# Side-chain substitutions in a minibinder against a Lysobacter DUF4019 protein

The target was a DUF4019 domain-containing protein from Lysobacter, possibly represented here by a single domain. Its binding site comprised part of a β-sheet, the neighbouring helices and several loops.

Target sequence: MPGMNISHDAVPHVAALIRAAFRLLEEIDNGRMLDIWERASESARRMVPPQEVATAIVPFRESQGALVSRDWVGARRDPAEPQYLRLTFQSRFAGWVGEEMVTLEQEADGIWRLAGYGVLPADALDA

Starting binder sequence: MRYVAVVVFRLRNRNRRGGRRVGYKFIEVSPSDDDEVIRRKLRRVRRRVRRAGYRIVGIFVARSDADREEVAREVERVRRRRA

Co-folded model of the target and the binder:
């Protein structure tokens, strides 16, 4: 399967996490990034206080414009760090195409929470 | 146990020569660092990145060298797709 980075043994569990990531991304699309960050993992909130999210990430995401389409294209989990899942999406925004990366972290209570977000623009948009 | 923030950034001015279009920096944070120390570390990186002509586009938490290198490899993959 081209583009797949995850074991098939984990498919049902990962599928639920992919759906959760889509819901998080939908809230980000609707301007609720700070609300979502308040529910991020403890380590993520400590590492990136809400003020830094507001200063750096929110204006950038808003500059991408409205979502046109989003496709899940990859999942990565290092067996040595099973508490992390990194999801990659191919996303088209108004006038802009890029890859979104979402990191989920399983905390000690067993719940998977947001631990990272970013958009990596496709280089074709800079040509 | 130390945590590492991976700060991902892209060039703000696409016409500027000599700069990478996408890059990253690591910020090591001790579990004992209080919120102000963490804010100061982030603020310093943000200022340096912006002064060099970049904009922050992502922040990711990592616990190990392997995890931070995985984020770096993904950034490098995106950078190389222009070839």

In the 83-residue starting binder, strand 3 paired with target residues A115 to V119. Strand 1 and helix 1 lay against the target's helices, while helix 2 crossed its sheet. Each design was made from and compared with the best one so far, termed the parent sequence. All structures and outcomes were computed, and none was confirmed by experiment.

## 1. R82A

R82, at the end of binder helix 2, packed against target D123. Replacing it with alanine left the modelled interface about as good as before. A82 had no persistent contact, suggesting that the arginine's contribution was dispensable. The parent sequence was kept.

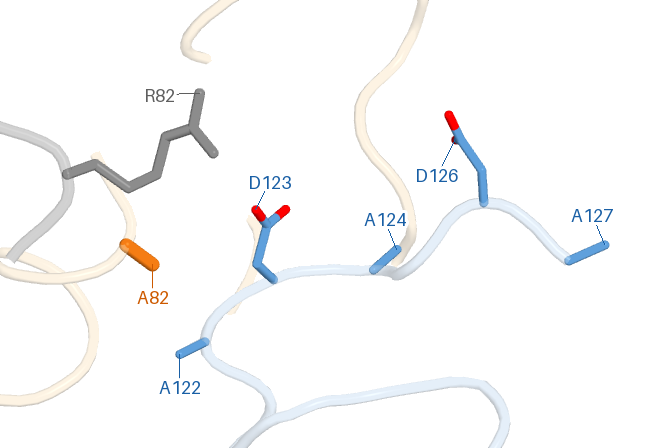
R82A near target D123 and D126, with the old side chain in gray, the new one in orange and target residues in blue. In every panel, a dashed line is a polar contact in that particular model; the text counts only contacts that most of the models share.

## 2. V57M and R82M

V57, in strand 3, touched target F60 and shared a backbone hydrogen bond with target V119; R82 met target D123. With methionine at both positions, predicted binding was essentially unchanged, and neither substitution was retained. M57 additionally packed against target V119, L120 and P121, and M82 reached P121, but the extra contact brought no evident benefit.

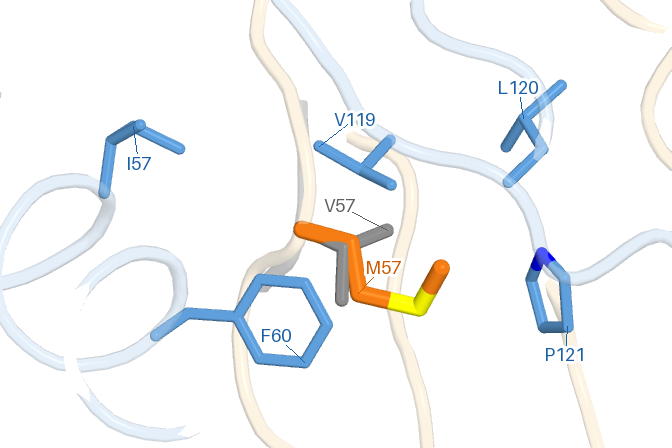
V57M with target F60, V119, L120 and P121.

## 3. Y3K and V57D

Two charges were introduced: lysine for Y3, which lay in strand 1 against target S43 and M47, and aspartate for V57, beside target F60. This design was a poorer predicted binder and could not be placed reliably on the target. Aspartate suits neither β-strands nor nonpolar surroundings, although the lysine may also have contributed.

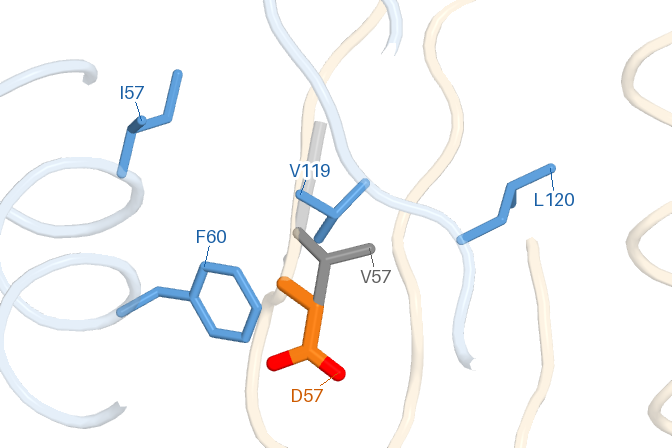
V57D with target I57, F60, V119 and L120.

## 4. F60E

Binder F60, in strand 3, lay across target M101, G116, Y117 and G118. When it became glutamate, the modelled interface deteriorated and no dependable binding arrangement emerged. Glycines leave a sheet's backbone exposed, and a flat ring probably covered this patch better than a carboxylate, which is costly to bury.

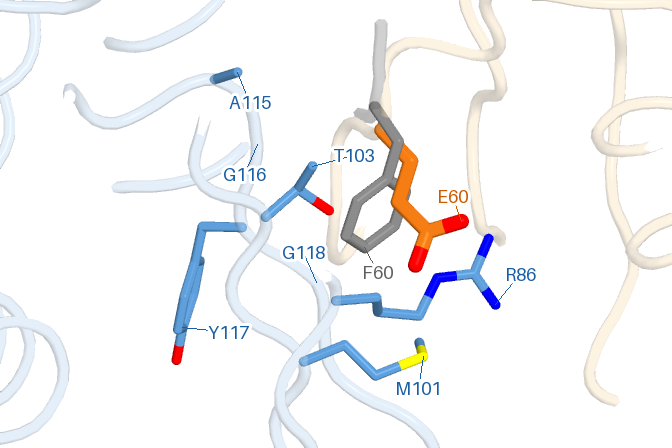
F60E with target M101 and G116 to G118.

## 5. D35P

D35, in helix 1, only grazed target R46. Substituting proline gave a poorer predicted binder whose position on the target was uncertain. So faint a contact hardly explains the result, though proline may have constrained the backbone unfavourably. The starting design remained the parent sequence.

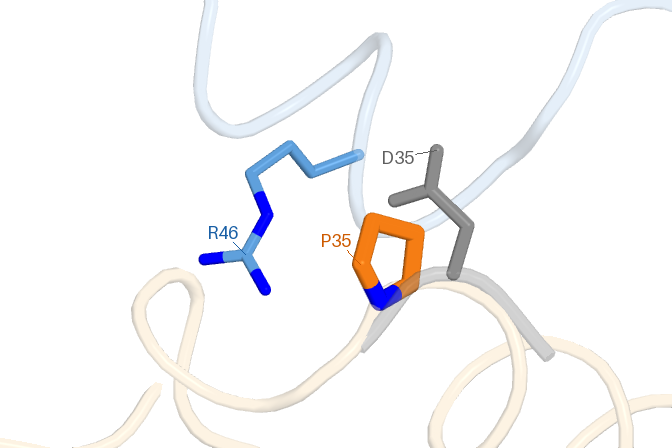
D35P near target R46, with the variant laid onto the earlier design's pose.

## 6. V71I

V71, in helix 2, packed against target R86 and was enlarged to isoleucine. The modelled interface improved, and this design became the parent sequence. I71 still touched R86, while in strand 1, Y3 lost its contacts, V4 met target M47 and F9 met target F60. The added methyl group may have adjusted the helix's packing, but the contacts offered no clear explanation.

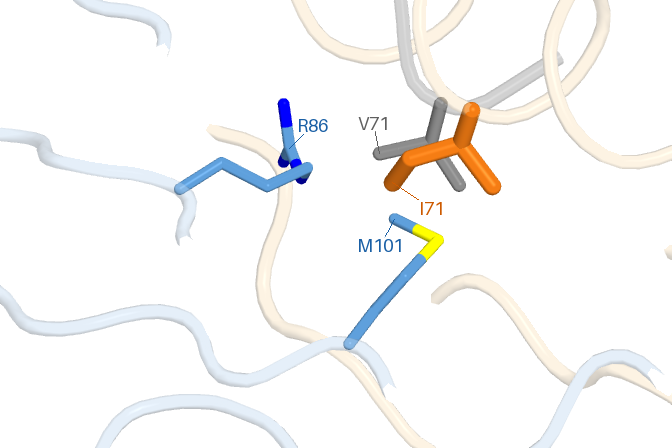
V71I with target R86 and M101.

## 7. D67Q

D67, also in helix 2, packed against target Y84 and formed a salt bridge with target R86. Exchanging it for glutamine produced a much better predicted binder, which was carried forward. Q67 gave up the salt bridge, kept Y84, and both packed against and hydrogen-bonded to target E81; binder F60 also gained target T103. A neutral amide can donate a hydrogen bond to a carboxylate, which probably suited this position better than a negative charge.

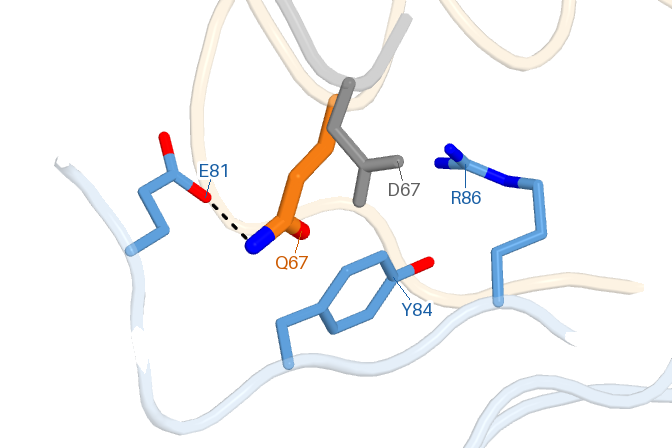
D67Q with target E81, Y84 and R86.

## 8. A62Y

A62, in strand 3, had no consistent contact with the target and was changed to tyrosine. The modelled interface deteriorated sharply. Y62 merely brushed target Y84, while binder V4, L42 and F60 lost target M47, E52 and T103, respectively. The bulky ring may have disturbed how the binder sat.

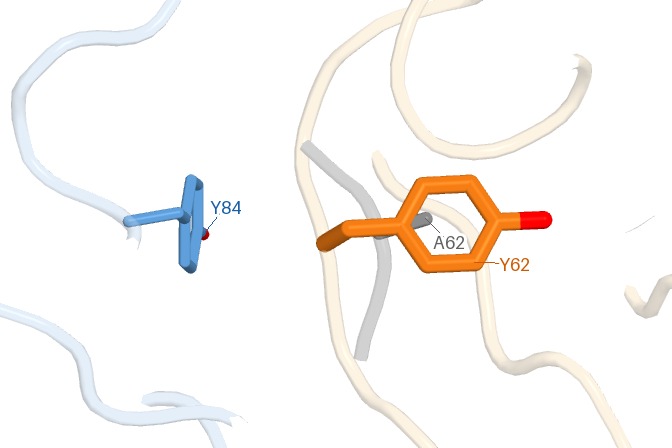
A62Y beside target Y84.

## 9. R17M

R17 lay in a binder loop and made no sustained contact with the target. Methionine here gave a comparable predicted binder and was not adopted. M17 likewise stayed clear of the interface, which probably explains the lack of effect.

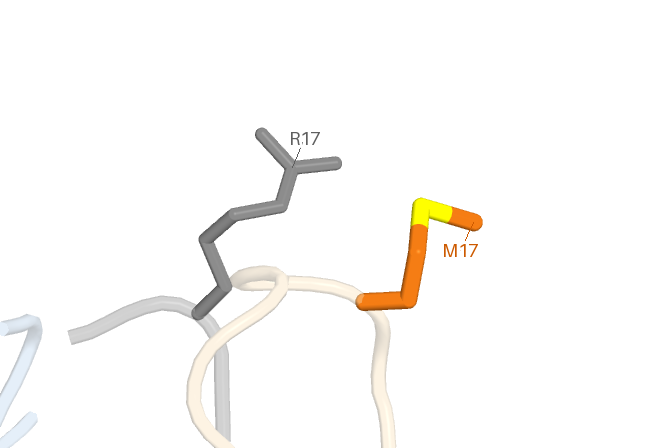
R17M, with the old binder laid onto the new pose and no target residue close enough to be drawn.

## 10. A62Y and R82L

Tyrosine again replaced the non-contacting A62, and leucine replaced R82, which touched target D123. The result was a far poorer predicted binder. Y62 packed against target Y84 and L82 made only glancing contacts, while binder F60 again lost target T103. Since A62Y alone had a similar effect, the tyrosine was the likelier cause.

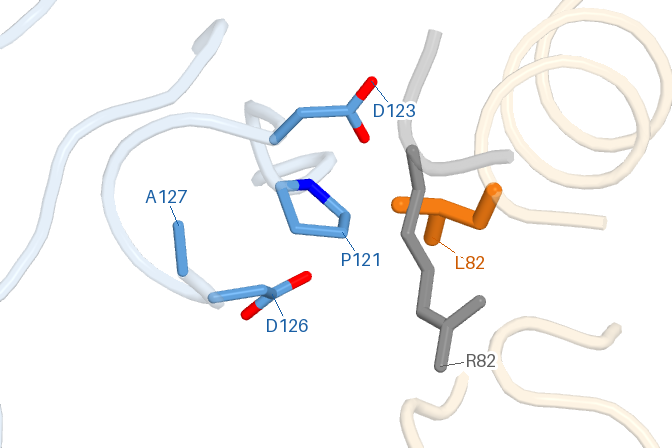
R82L with target P121, D123 and D126.

## 11. I38F and F60I

I38, in helix 1 against target M47, became phenylalanine, while binder F60, covering the target's glycine patch, M101 and T103, became isoleucine. The modelled interface deteriorated severely, leaving no credible placement. A branched side chain probably could not cover the patch as the ring had, but crowding by F38 could not be excluded.

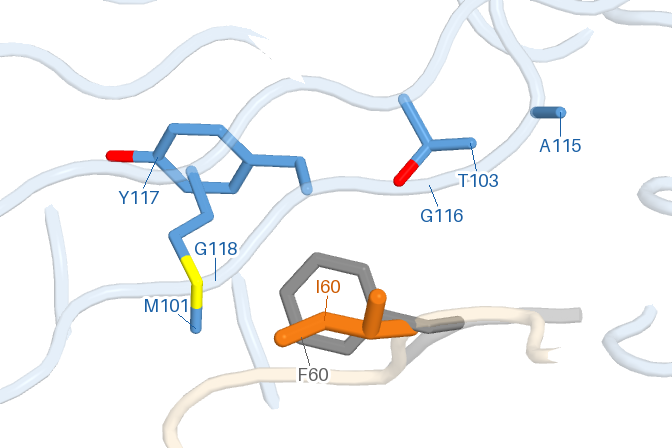
F60I with target M101, T103 and G116 to G118.

## 12. Q67E

Q67, which hydrogen-bonded to target E81 and touched Y84, was replaced by glutamate. This design was a poorer predicted binder. E67 retained only Y84. The two side chains are almost identical in shape, so the loss pointed to the new charge and the missing hydrogen-bond donor.

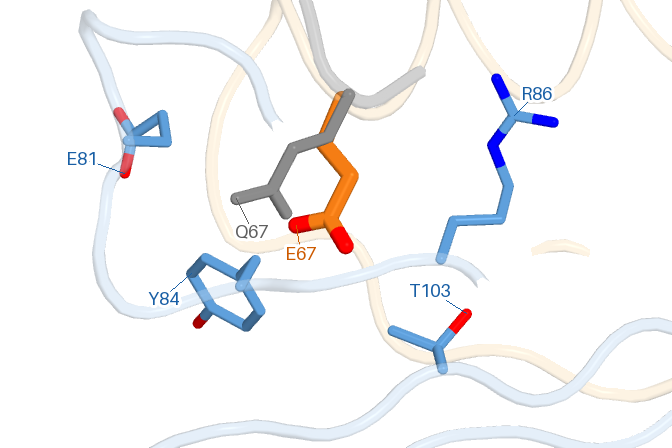
Q67E with target E81, Y84 and R86.

## 13. R17G and Q67D

Glycine replaced the non-contacting loop residue R17, and aspartate replaced Q67, the partner of target E81 and Y84. The modelled interface deteriorated markedly. D67 recovered the salt bridge to target R86 but lost E81, and G17 made no lasting contact. This mirrored design 7, implicating the aspartate, although glycine may also have loosened the loop.

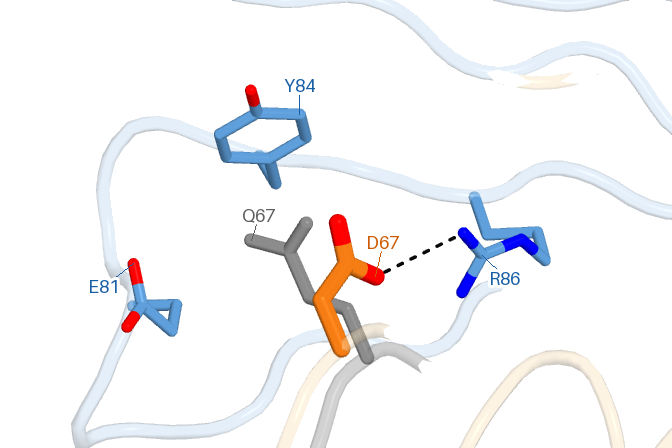
Q67D with target E81, Y84 and R86.

## 14. Q67E and R81A

Q67, bonded to target E81, again became glutamate, while binder R81, in helix 2 and scarcely touching target E99, became alanine. The pair made a poorer predicted binder. A81 lost contact, and E67 lay close to the like charge of target E81. Q67E alone had been similarly unfavourable and could account for the outcome.

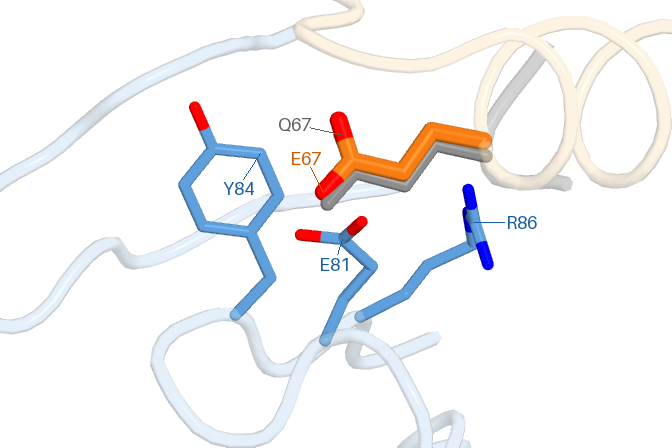
Q67E beside target E81, Y84 and R86.

## 15. Q67R

Arginine was substituted for Q67, next to target E81 and Y84. The modelled interface deteriorated. R67 kept Y84 but hydrogen-bonded to target T103 instead of pairing with E81, and binder F60 lost T103. Its length and the nearby positive charge of target R86 may have been drawbacks. Neither charge had matched the neutral amide.

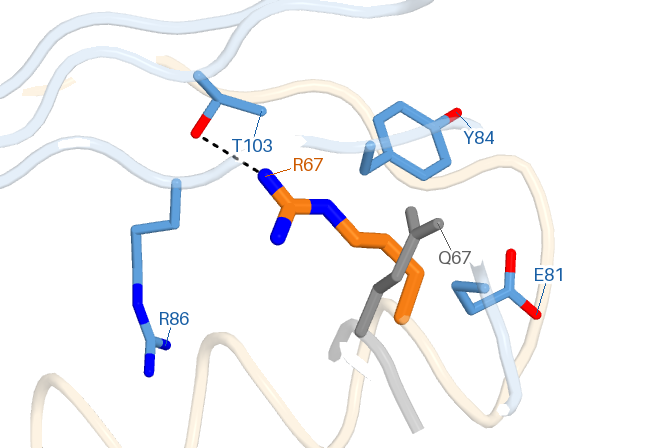
Q67R with target E81, Y84, R86 and T103.

## 16. I56T and F60N

In strand 3, threonine replaced I56, which touched target A56, and asparagine replaced binder F60 over the target's glycine patch. This was a considerably poorer predicted binder. T56 kept its contact, whereas N60 hydrogen-bonded to target T103 and packed only against G116. Lost coverage of the sheet seemed the main cause, though the substitutions were not tested separately.

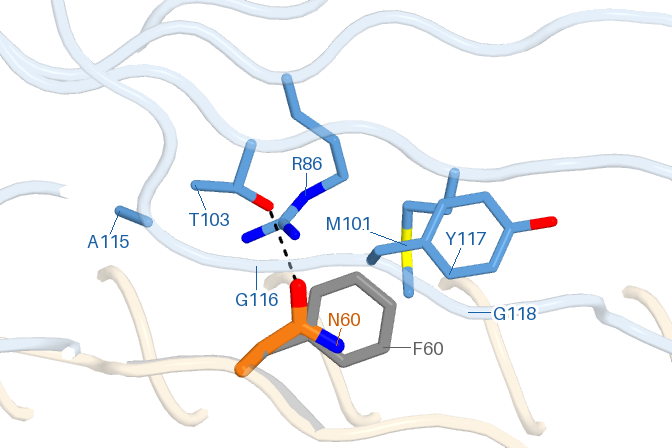
F60N with target M101, T103 and G116 to G118.

## 17. F60L

Binder F60, spanning target M101, T103 and G116 to G118, was changed to leucine. The modelled interface deteriorated substantially. L60 kept M101, G116 and Y117 but reached neither T103 nor G118. Hydrophobicity alone thus appeared insufficient; the ring's breadth and flatness probably mattered.

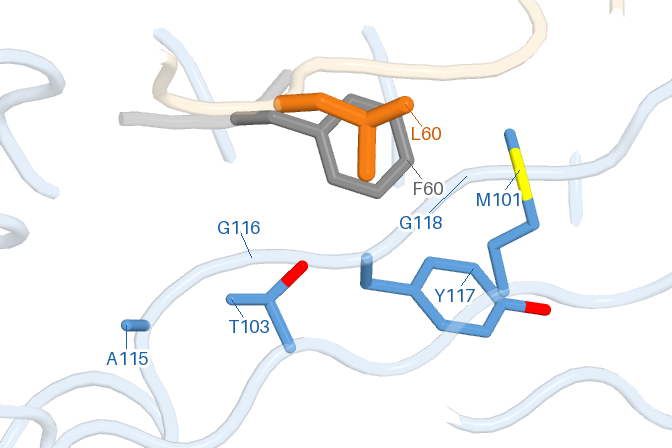
F60L with target M101, T103 and G116 to G118.

## 18. R39Q

R39, in helix 1, made marginal contact with target P49. With glutamine in its place, predicted binding stayed about level. Q39 packed against P49, so this position apparently did not need a charge. The parent sequence still carried only V71I and D67Q.

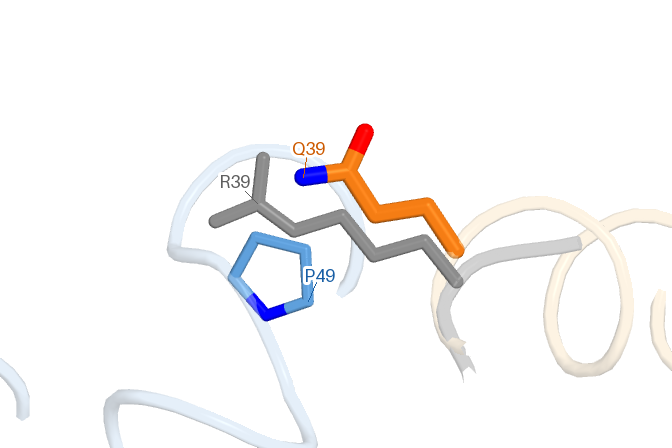
R39Q beside target P49.

## 19. R2W and V4I

In strand 1, tryptophan replaced R2, which skimmed target S43 and M47, and isoleucine replaced V4, which touched target M47 and V48. The design was a better predicted binder and became the parent sequence. W2 packed against M47, I4 kept both contacts, and binder I59 shifted from target I57 to V53. Fuller nonpolar coverage around M47 was a plausible reason, but neither substitution could be credited individually.

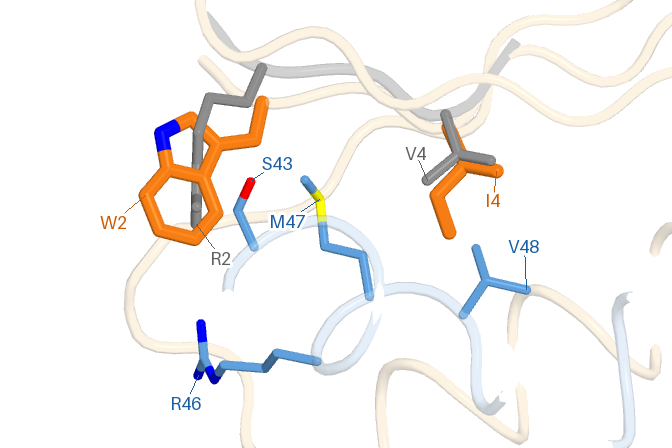
R2W and V4I with target S43, R46, M47 and V48.

## What the predictions favoured

The best design combined R2W, V4I, D67Q and V71I. It was a far better predicted binder than the starting design, and its interface was modelled with confidence.

Final binder sequence: MWYIAVVVFRLRNRNRRGGRRVGYKFIEVSPSDDDEVIRRKLRRVRRRVRRAGYRIVGIFVARSDAQREEIAREVERVRRRRA

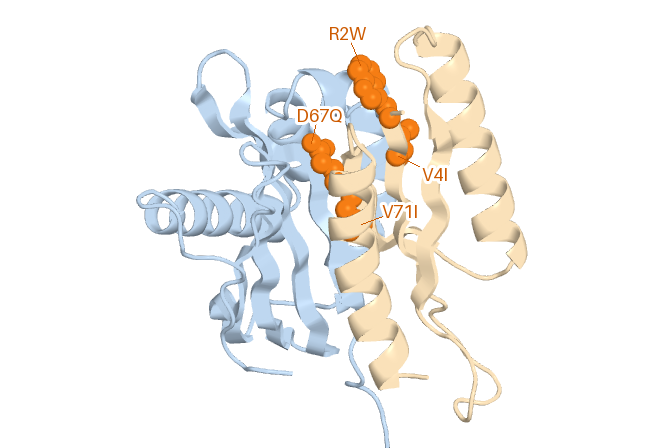
The final complex, with the target in pale blue, the binder in pale orange and side chains differing from the start as orange spheres.

The predictions favoured a binder whose strand 3 paired with target A115, Y117 and V119 through the backbones of V61, I59 and V57. Binder position 60 was best served by phenylalanine over target G116 and G118, and position 67 by neutral glutamine beside target E81 and Y84. Isoleucine was preferred to valine at binder position 71, as was the W2 and I4 pair against target M47 and V48. The substitutions tried at binder positions 17, 39 and 82 appeared to matter little. Changes to avoid were a smaller or polar residue at 60, a charge at 67, tyrosine at 62, proline at 35, and lysine at 3 combined with aspartate at 57.